A patch of exposed leucine and methionine surrounded by serines and charged side chains poses two chemical problems at once. A binder has to cover the greasy center, and it has to offer the polar rim something in exchange for the water it displaces. The target here, an HPr domain-containing protein from Paenibacillus, presents such a site to an 88-residue helical minibinder. All structures and outcomes below are computed predictions rather than measurements, and real binding may differ.

The target sequence: MRVHDITLTRDFSSDDLKSISIKAGRYLSEIILLKPDAVIDAKSLLGMMLYPLKKGFVITIRTKGKDEEEALDFMCEIMDSRQSGDVVLKAGGMV

The starting binder: SMAAIKKLVPQAMESMIVHPHELASEFHREFTNALKRVPGDKELAGNIRKGLKILDKVLGSSDPNEIRKLAAEMQPVFMKVVEALRAQ

The target's L45, L46, M49, L50 and P52 make up the hydrophobic patch, while its S14, D15, K18, D37 and S44 supply polar groups nearby. The binder meets this surface with helices 1, 2 and 4. Each mutant is built on the running best and compared with it, beginning with the starting binder.

R86L, in helix 4, is predicted to weaken binding greatly. The binder's arginine forms a salt bridge with target D37, donates a hydrogen bond to the backbone of L50 and lies against Y51. Leucine can make neither polar interaction, which may be why the mutant cannot be placed reliably on the target.

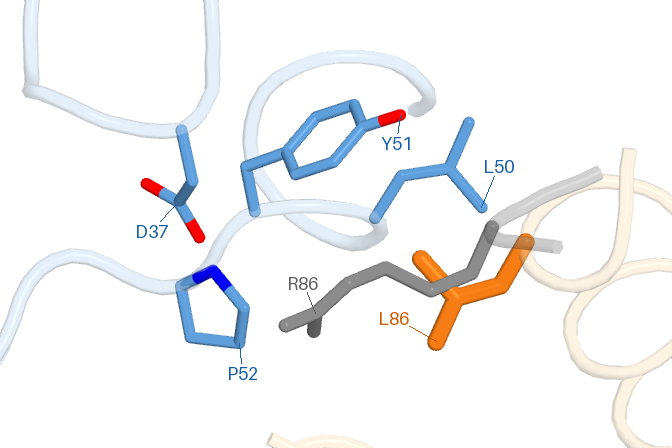
R86L beside target D37, L50, Y51 and P52, with the old side chain in gray, the new one in orange and target residues in blue. Dashes in these pictures mark polar contacts in a single prediction; some don't hold up in repeat predictions, and the text doesn't count them.

F78N, also in helix 4, is expected to reduce affinity sharply. The phenylalanine rests against target L46 and M49, whereas the asparagine mutant has no dependable modelled arrangement. A likely reason is that a polar amide is costly to bury among hydrophobic side chains.

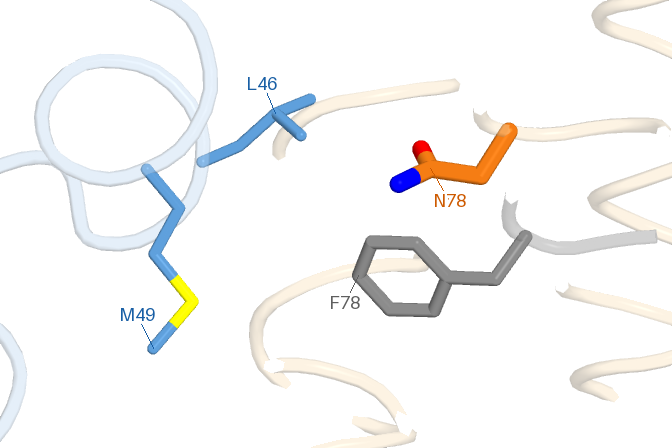
F78N next to target L46 and M49.

E30D, in helix 2, is predicted to strengthen binding and becomes the running best. Aspartate keeps the glutamate's contacts, hydrogen bonding to target S44 and the backbone of L45 and L46 while nestling against S44 and L46. Elsewhere, binder E22 gains a salt bridge with target K18, and binder R29 a hydrogen bond to the backbone of target K43. Reaching the same partners with a side chain one carbon shorter may draw helix 2 closer.

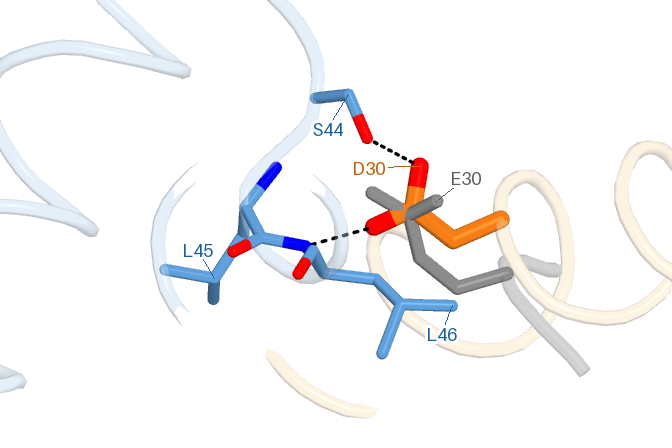
E30D with target S44, L45 and L46.

With I5F, in helix 1, binding is predicted to weaken. Isoleucine touches both L50 and P52 on the target, but phenylalanine keeps only L50. Both side chains are hydrophobic, so the difference probably lies in shape, with the flat ring fitting less well than the compact branched chain.

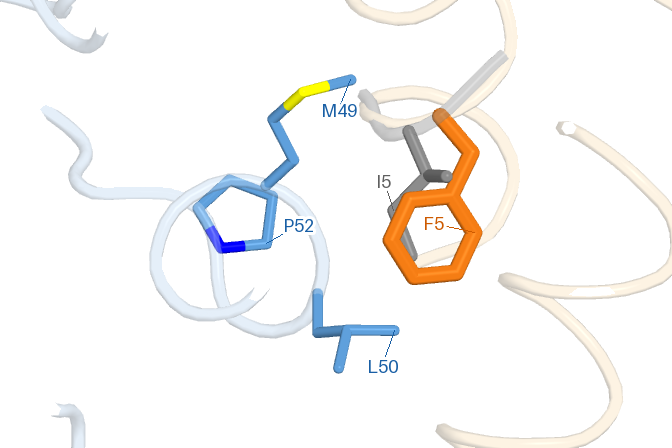
I5F near target M49, L50 and P52.

E26N, in helix 2, is expected to reduce affinity. In the running best, the glutamate hydrogen bonds to target S21 and leans on I22. Asparagine bonds to the backbone of target K43 instead, and the binder shifts: its A4 loses target P52, and its I5 loses both L50 and P52. The new hydrogen bond seems a poor return for that hydrophobic contact on helix 1.

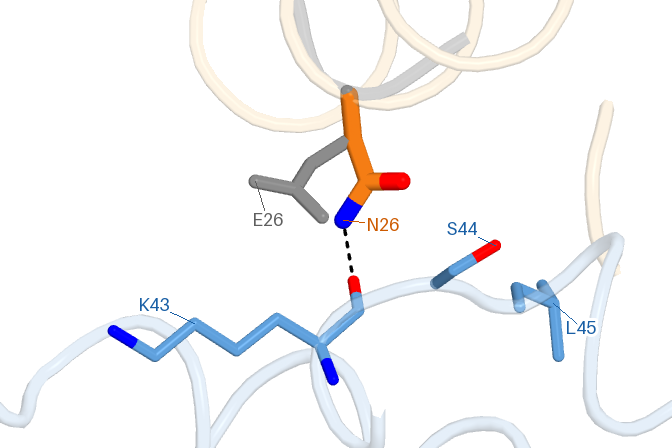
E26N with target K43, S44 and L45, the old binder overlaid on the new pose.

F31M, further along helix 2, leaves predicted affinity about the same. The phenylalanine sits against target L46, which methionine only grazes. A close aromatic contact at this position therefore appears to be dispensable, though the running best keeps its phenylalanine.

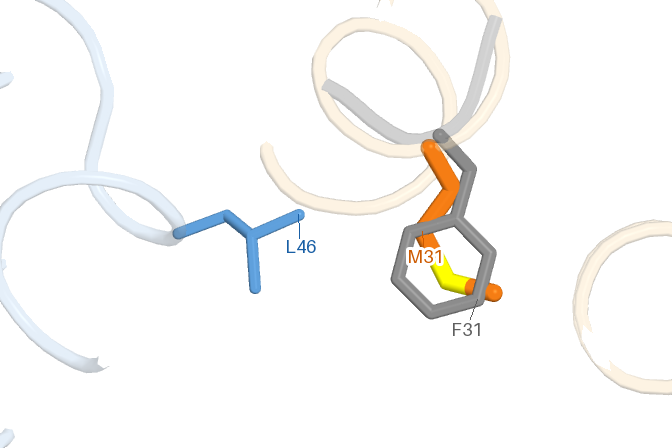
F31M beside target L46.

The double change L23I/E26L, both in helix 2, is expected to make little difference to binding. Isoleucine at binder position 23 touches target K18, just as leucine does. At position 26, leucine gives up the hydrogen bond to target S21, keeps I22 and adds L45. This mutant alone cannot tell us whether both changes are neutral or one offsets the other, and the pair is not carried forward.

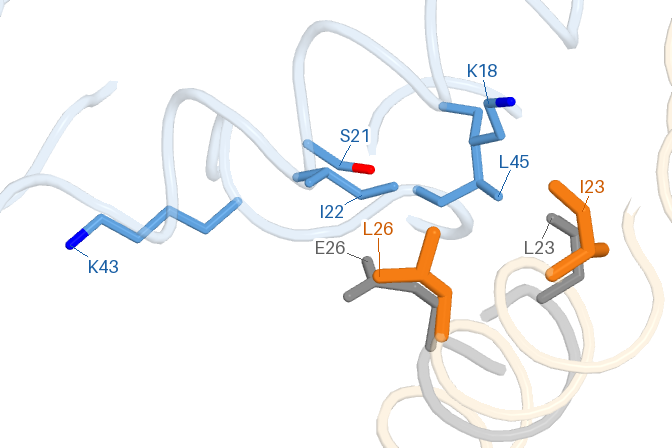
L23I/E26L among target K18, S21, I22, K43 and L45.

Q11H, in helix 1, is predicted to weaken binding substantially. The glutamine hydrogen bonds to the backbone of target S14, while histidine hardly reaches that residue. Histidine can form hydrogen bonds too, but such bonds are sensitive to distance and angle, and its rigid ring probably cannot go where the flexible amide does.

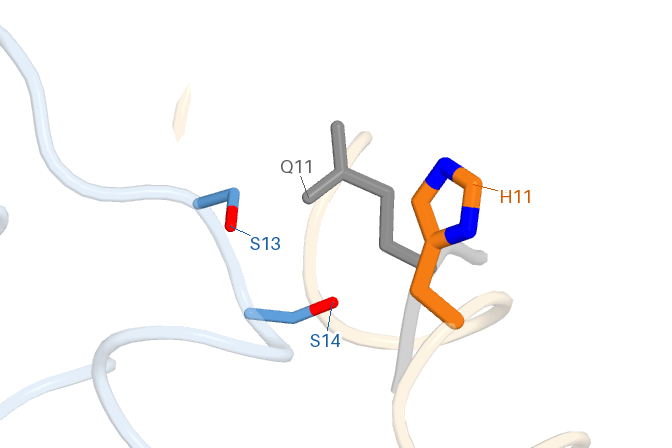
Q11H with target S13 and S14.

H19D/F27W is expected to reduce affinity by a wide margin. Binder H19, in a loop, only skims target K18, while F27 in helix 2 lies against target L45 and M49. After the changes, the binder's position on the target is uncertain. Tryptophan may be too bulky for the patch, or aspartate may disturb the loop, and the two effects cannot be separated.

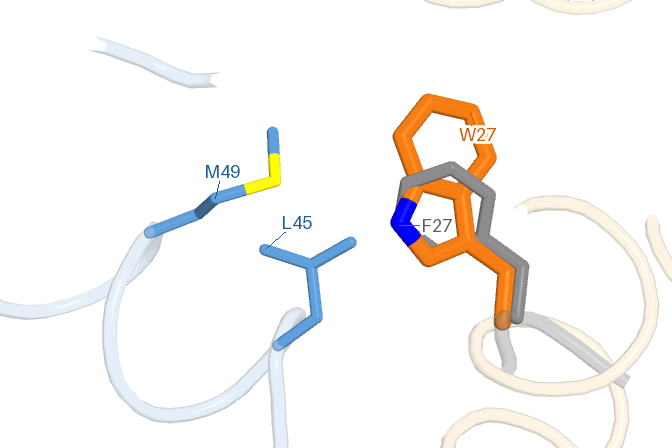
F27W near target L45 and M49, with the mutant overlaid on the earlier design's pose.

E26L on its own is expected to enhance affinity, and it joins E30D in the running best. Leucine keeps the contact with target I22 and loses the hydrogen bond to S21, and binder D30 also loses its bond to target S44. The contacts alone do not explain the gain, but leucine is plausibly cheaper than a carboxylate to bury beside I22. Since L23I/E26L is neutral on the same background, L23I appears to cancel the benefit.

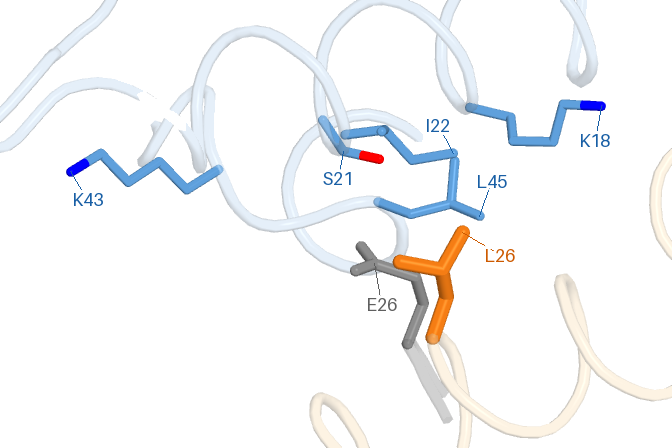
E26L among target K18, S21, I22, K43 and L45.

Predicted binding holds roughly steady with L23D, which is not kept. The aspartate stays against target K18 and adds a salt bridge to it, while binder L8 loses a backbone hydrogen bond to target S14. Charged groups must shed water to pair up, so the new bridge may do little more than cover its costs.

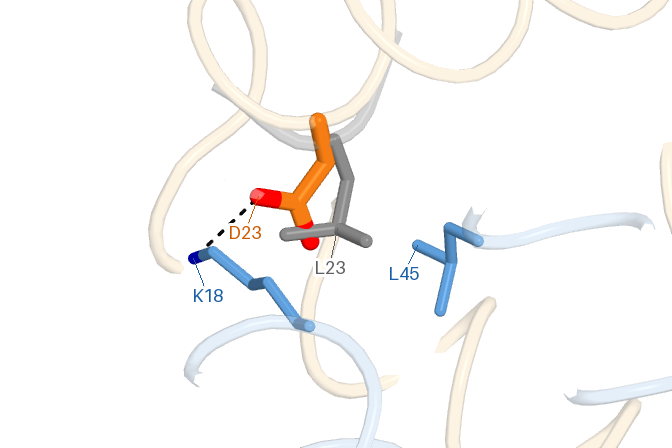
L23D beside target K18 and L45.

S15K, in helix 1, is predicted to weaken binding severely. The serine hydrogen bonds to target D15. Lysine lies along that aspartate and forms a salt bridge with it, and binder L8 gains contact with target L17. These contacts look favorable and do not account for the result, although confining a long, flexible, charged chain where a small hydroxyl fits could be expensive.

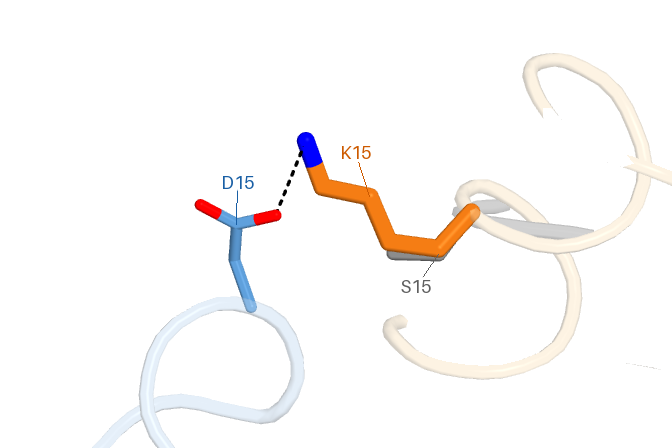
S15K facing target D15.

A large reduction in affinity is expected from R86Y. Tyrosine settles against target L46, G47 and L50, giving up arginine's salt bridge to D37, its hydrogen bond to the L50 backbone and its contact with Y51. Over on helix 1, binder L8 loses target S13, and Q11 loses its bond to the target S14 backbone. Together with R86L, this suggests that hydrophobic contact cannot replace arginine's charge and hydrogen bonding.

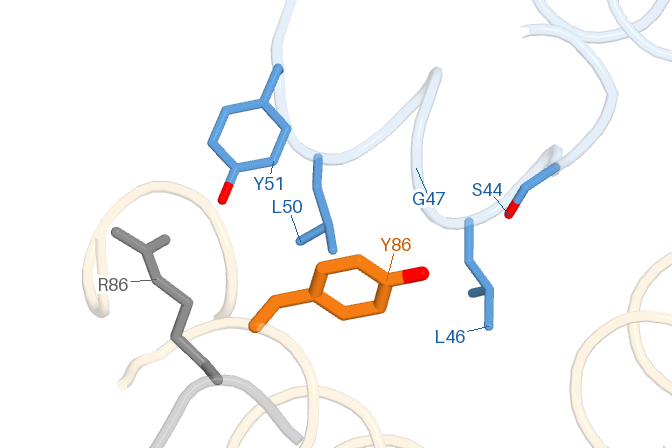
R86Y with target S44, L46, G47, L50 and Y51, the old binder overlaid on the new pose.

E22L, in helix 2, is predicted to weaken binding. Both side chains touch target I22, but only glutamate forms the salt bridge with target K18, and its loss is the likely cause. The same substitution is favorable at binder position 26, where the glutamate it replaces has no salt bridge to give up.

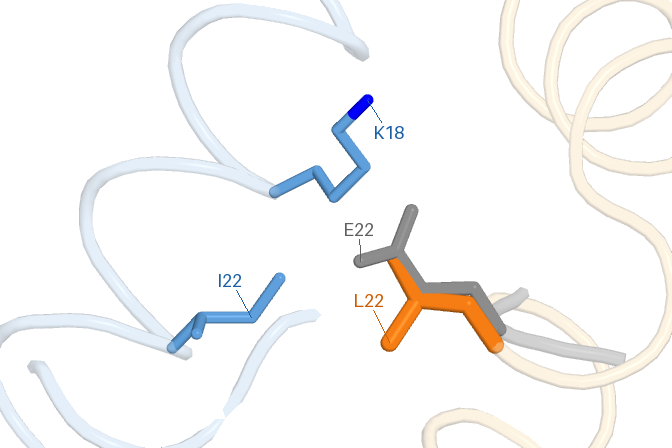
E22L next to target K18 and I22.

D30F is expected to reduce affinity drastically. The binder's aspartate tucks against target S44 and L46 and accepts hydrogen bonds from the backbone of L45 and L46. With phenylalanine, no trustworthy bound arrangement emerges. The ring is much larger and offers backbone NH groups no comparable partner, so it probably both crowds the site and leaves them unsatisfied.

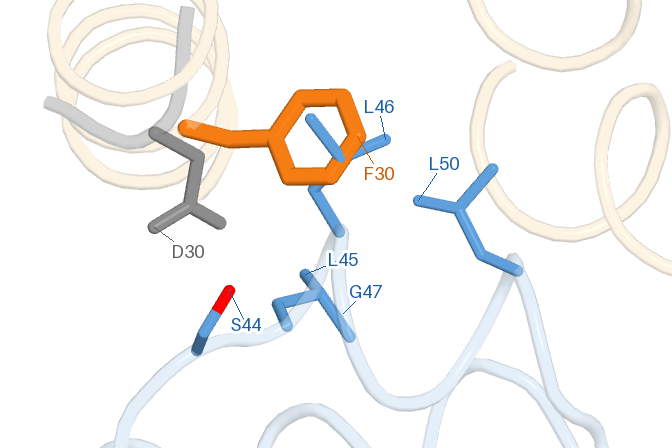
D30F near target S44, L45, L46, G47 and L50, with the mutant overlaid on the earlier design's pose.

I5P/F78L, which alters helices 1 and 4, leaves expected affinity essentially unchanged. Proline keeps target P52 but loses L50, and leucine at position 78 only brushes target L46 and M49. Other binder residues may compensate: L8 gains target L17, L85 gains target L46, and R86 trades contact with target Y51 for L50. The pair is not kept, but it hints that the trouble with F78N is polarity more than the missing ring.

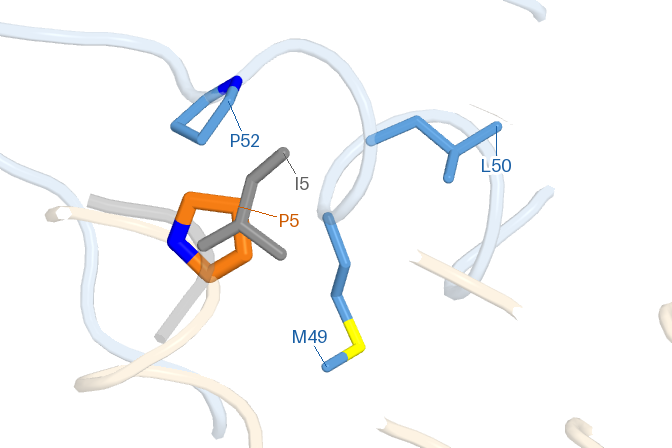
I5P with target M49, L50 and P52.

For I5K, the prediction is weaker binding. Lysine retains target P52 and loses L50, while binder L8 gains target L17 but drops its backbone hydrogen bond to S14. Proline also loses L50, in a double mutant that is neutral overall, so that contact may not be the whole explanation. Placing a charge beside the hydrophobic patch could add a penalty.

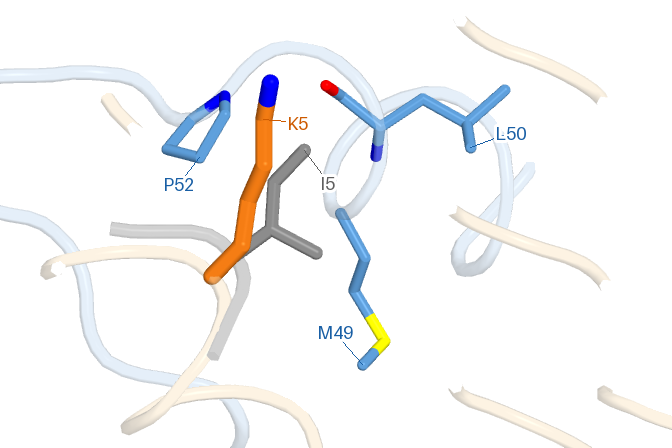
I5K near target M49, L50 and P52.

F27L/F78L is predicted to strengthen binding, and both changes are kept. Each leucine touches less of the target than the phenylalanine it replaces: L27 holds target L45 but loses M49, and L78 makes only glancing contact with L46 and M49. The gains appear nearby, as binder L23 reaches target L45 and binder L26 reaches target K18 and S21. Smaller side chains may let helix 2 settle more snugly, though neither change can be credited alone.

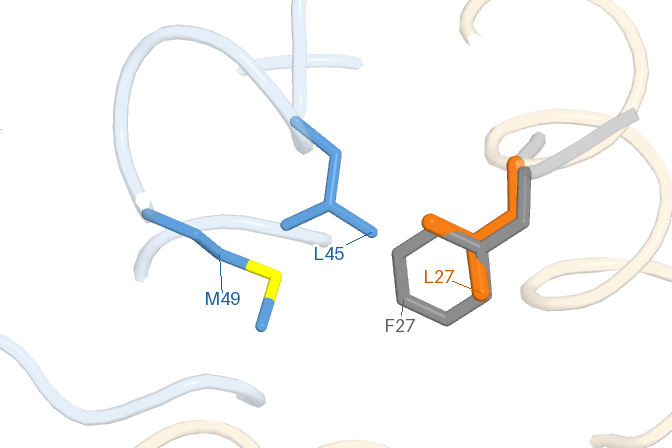
F27L beside target L45 and M49.

The best design overall is E26L/F27L/E30D/F78L. It is predicted to bind far more strongly than the starting binder, and its interface is modelled with confidence.

Its sequence: SMAAIKKLVPQAMESMIVHPHELASLLHRDFTNALKRVPGDKELAGNIRKGLKILDKVLGSSDPNEIRKLAAEMQPVLMKVVEALRAQ

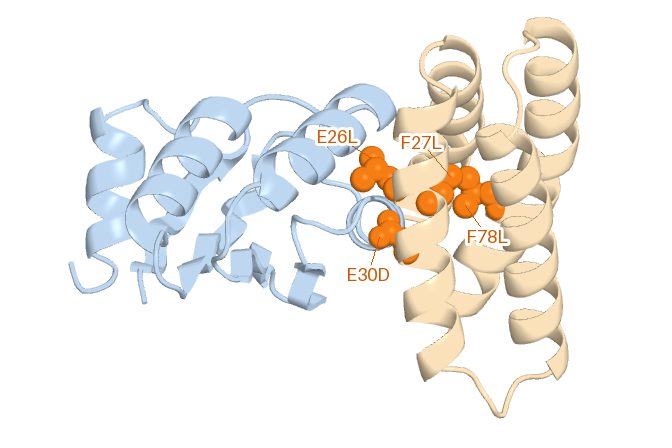
The final complex, with the target in pale blue, the binder in pale orange and the side chains that differ from the start as orange spheres.

For this target, the predictions favor a binder with precisely fitted polar anchors. They call for arginine at binder position 86, reaching target D37 and the L50 backbone, and a carboxylate at 30, preferably aspartate, against the backbone of target L45 and L46. On helix 1, they favor glutamine at 11 for the target S14 backbone and a small serine at 15 for target D15. Glutamate at 22 usefully pairs with target K18.

Between the anchors, the predictions favor medium-sized aliphatic side chains: isoleucine at 5 against target L50 and P52, leucines at 23, 26 and 27 over the surface formed by target K18, I22 and L45, and leucine at 78 in combination with the one at 27. Binder L8, V82 and L85 cover more of the patch, although no mutant tests them. The changes to avoid are rings or hydrophobic groups in place of the anchors, a ring or a lysine at 5, and asparagine at 26 or 78. An extra salt bridge is not enough reason for a change, since neither the one from position 15 nor the one from 23 improves predicted binding.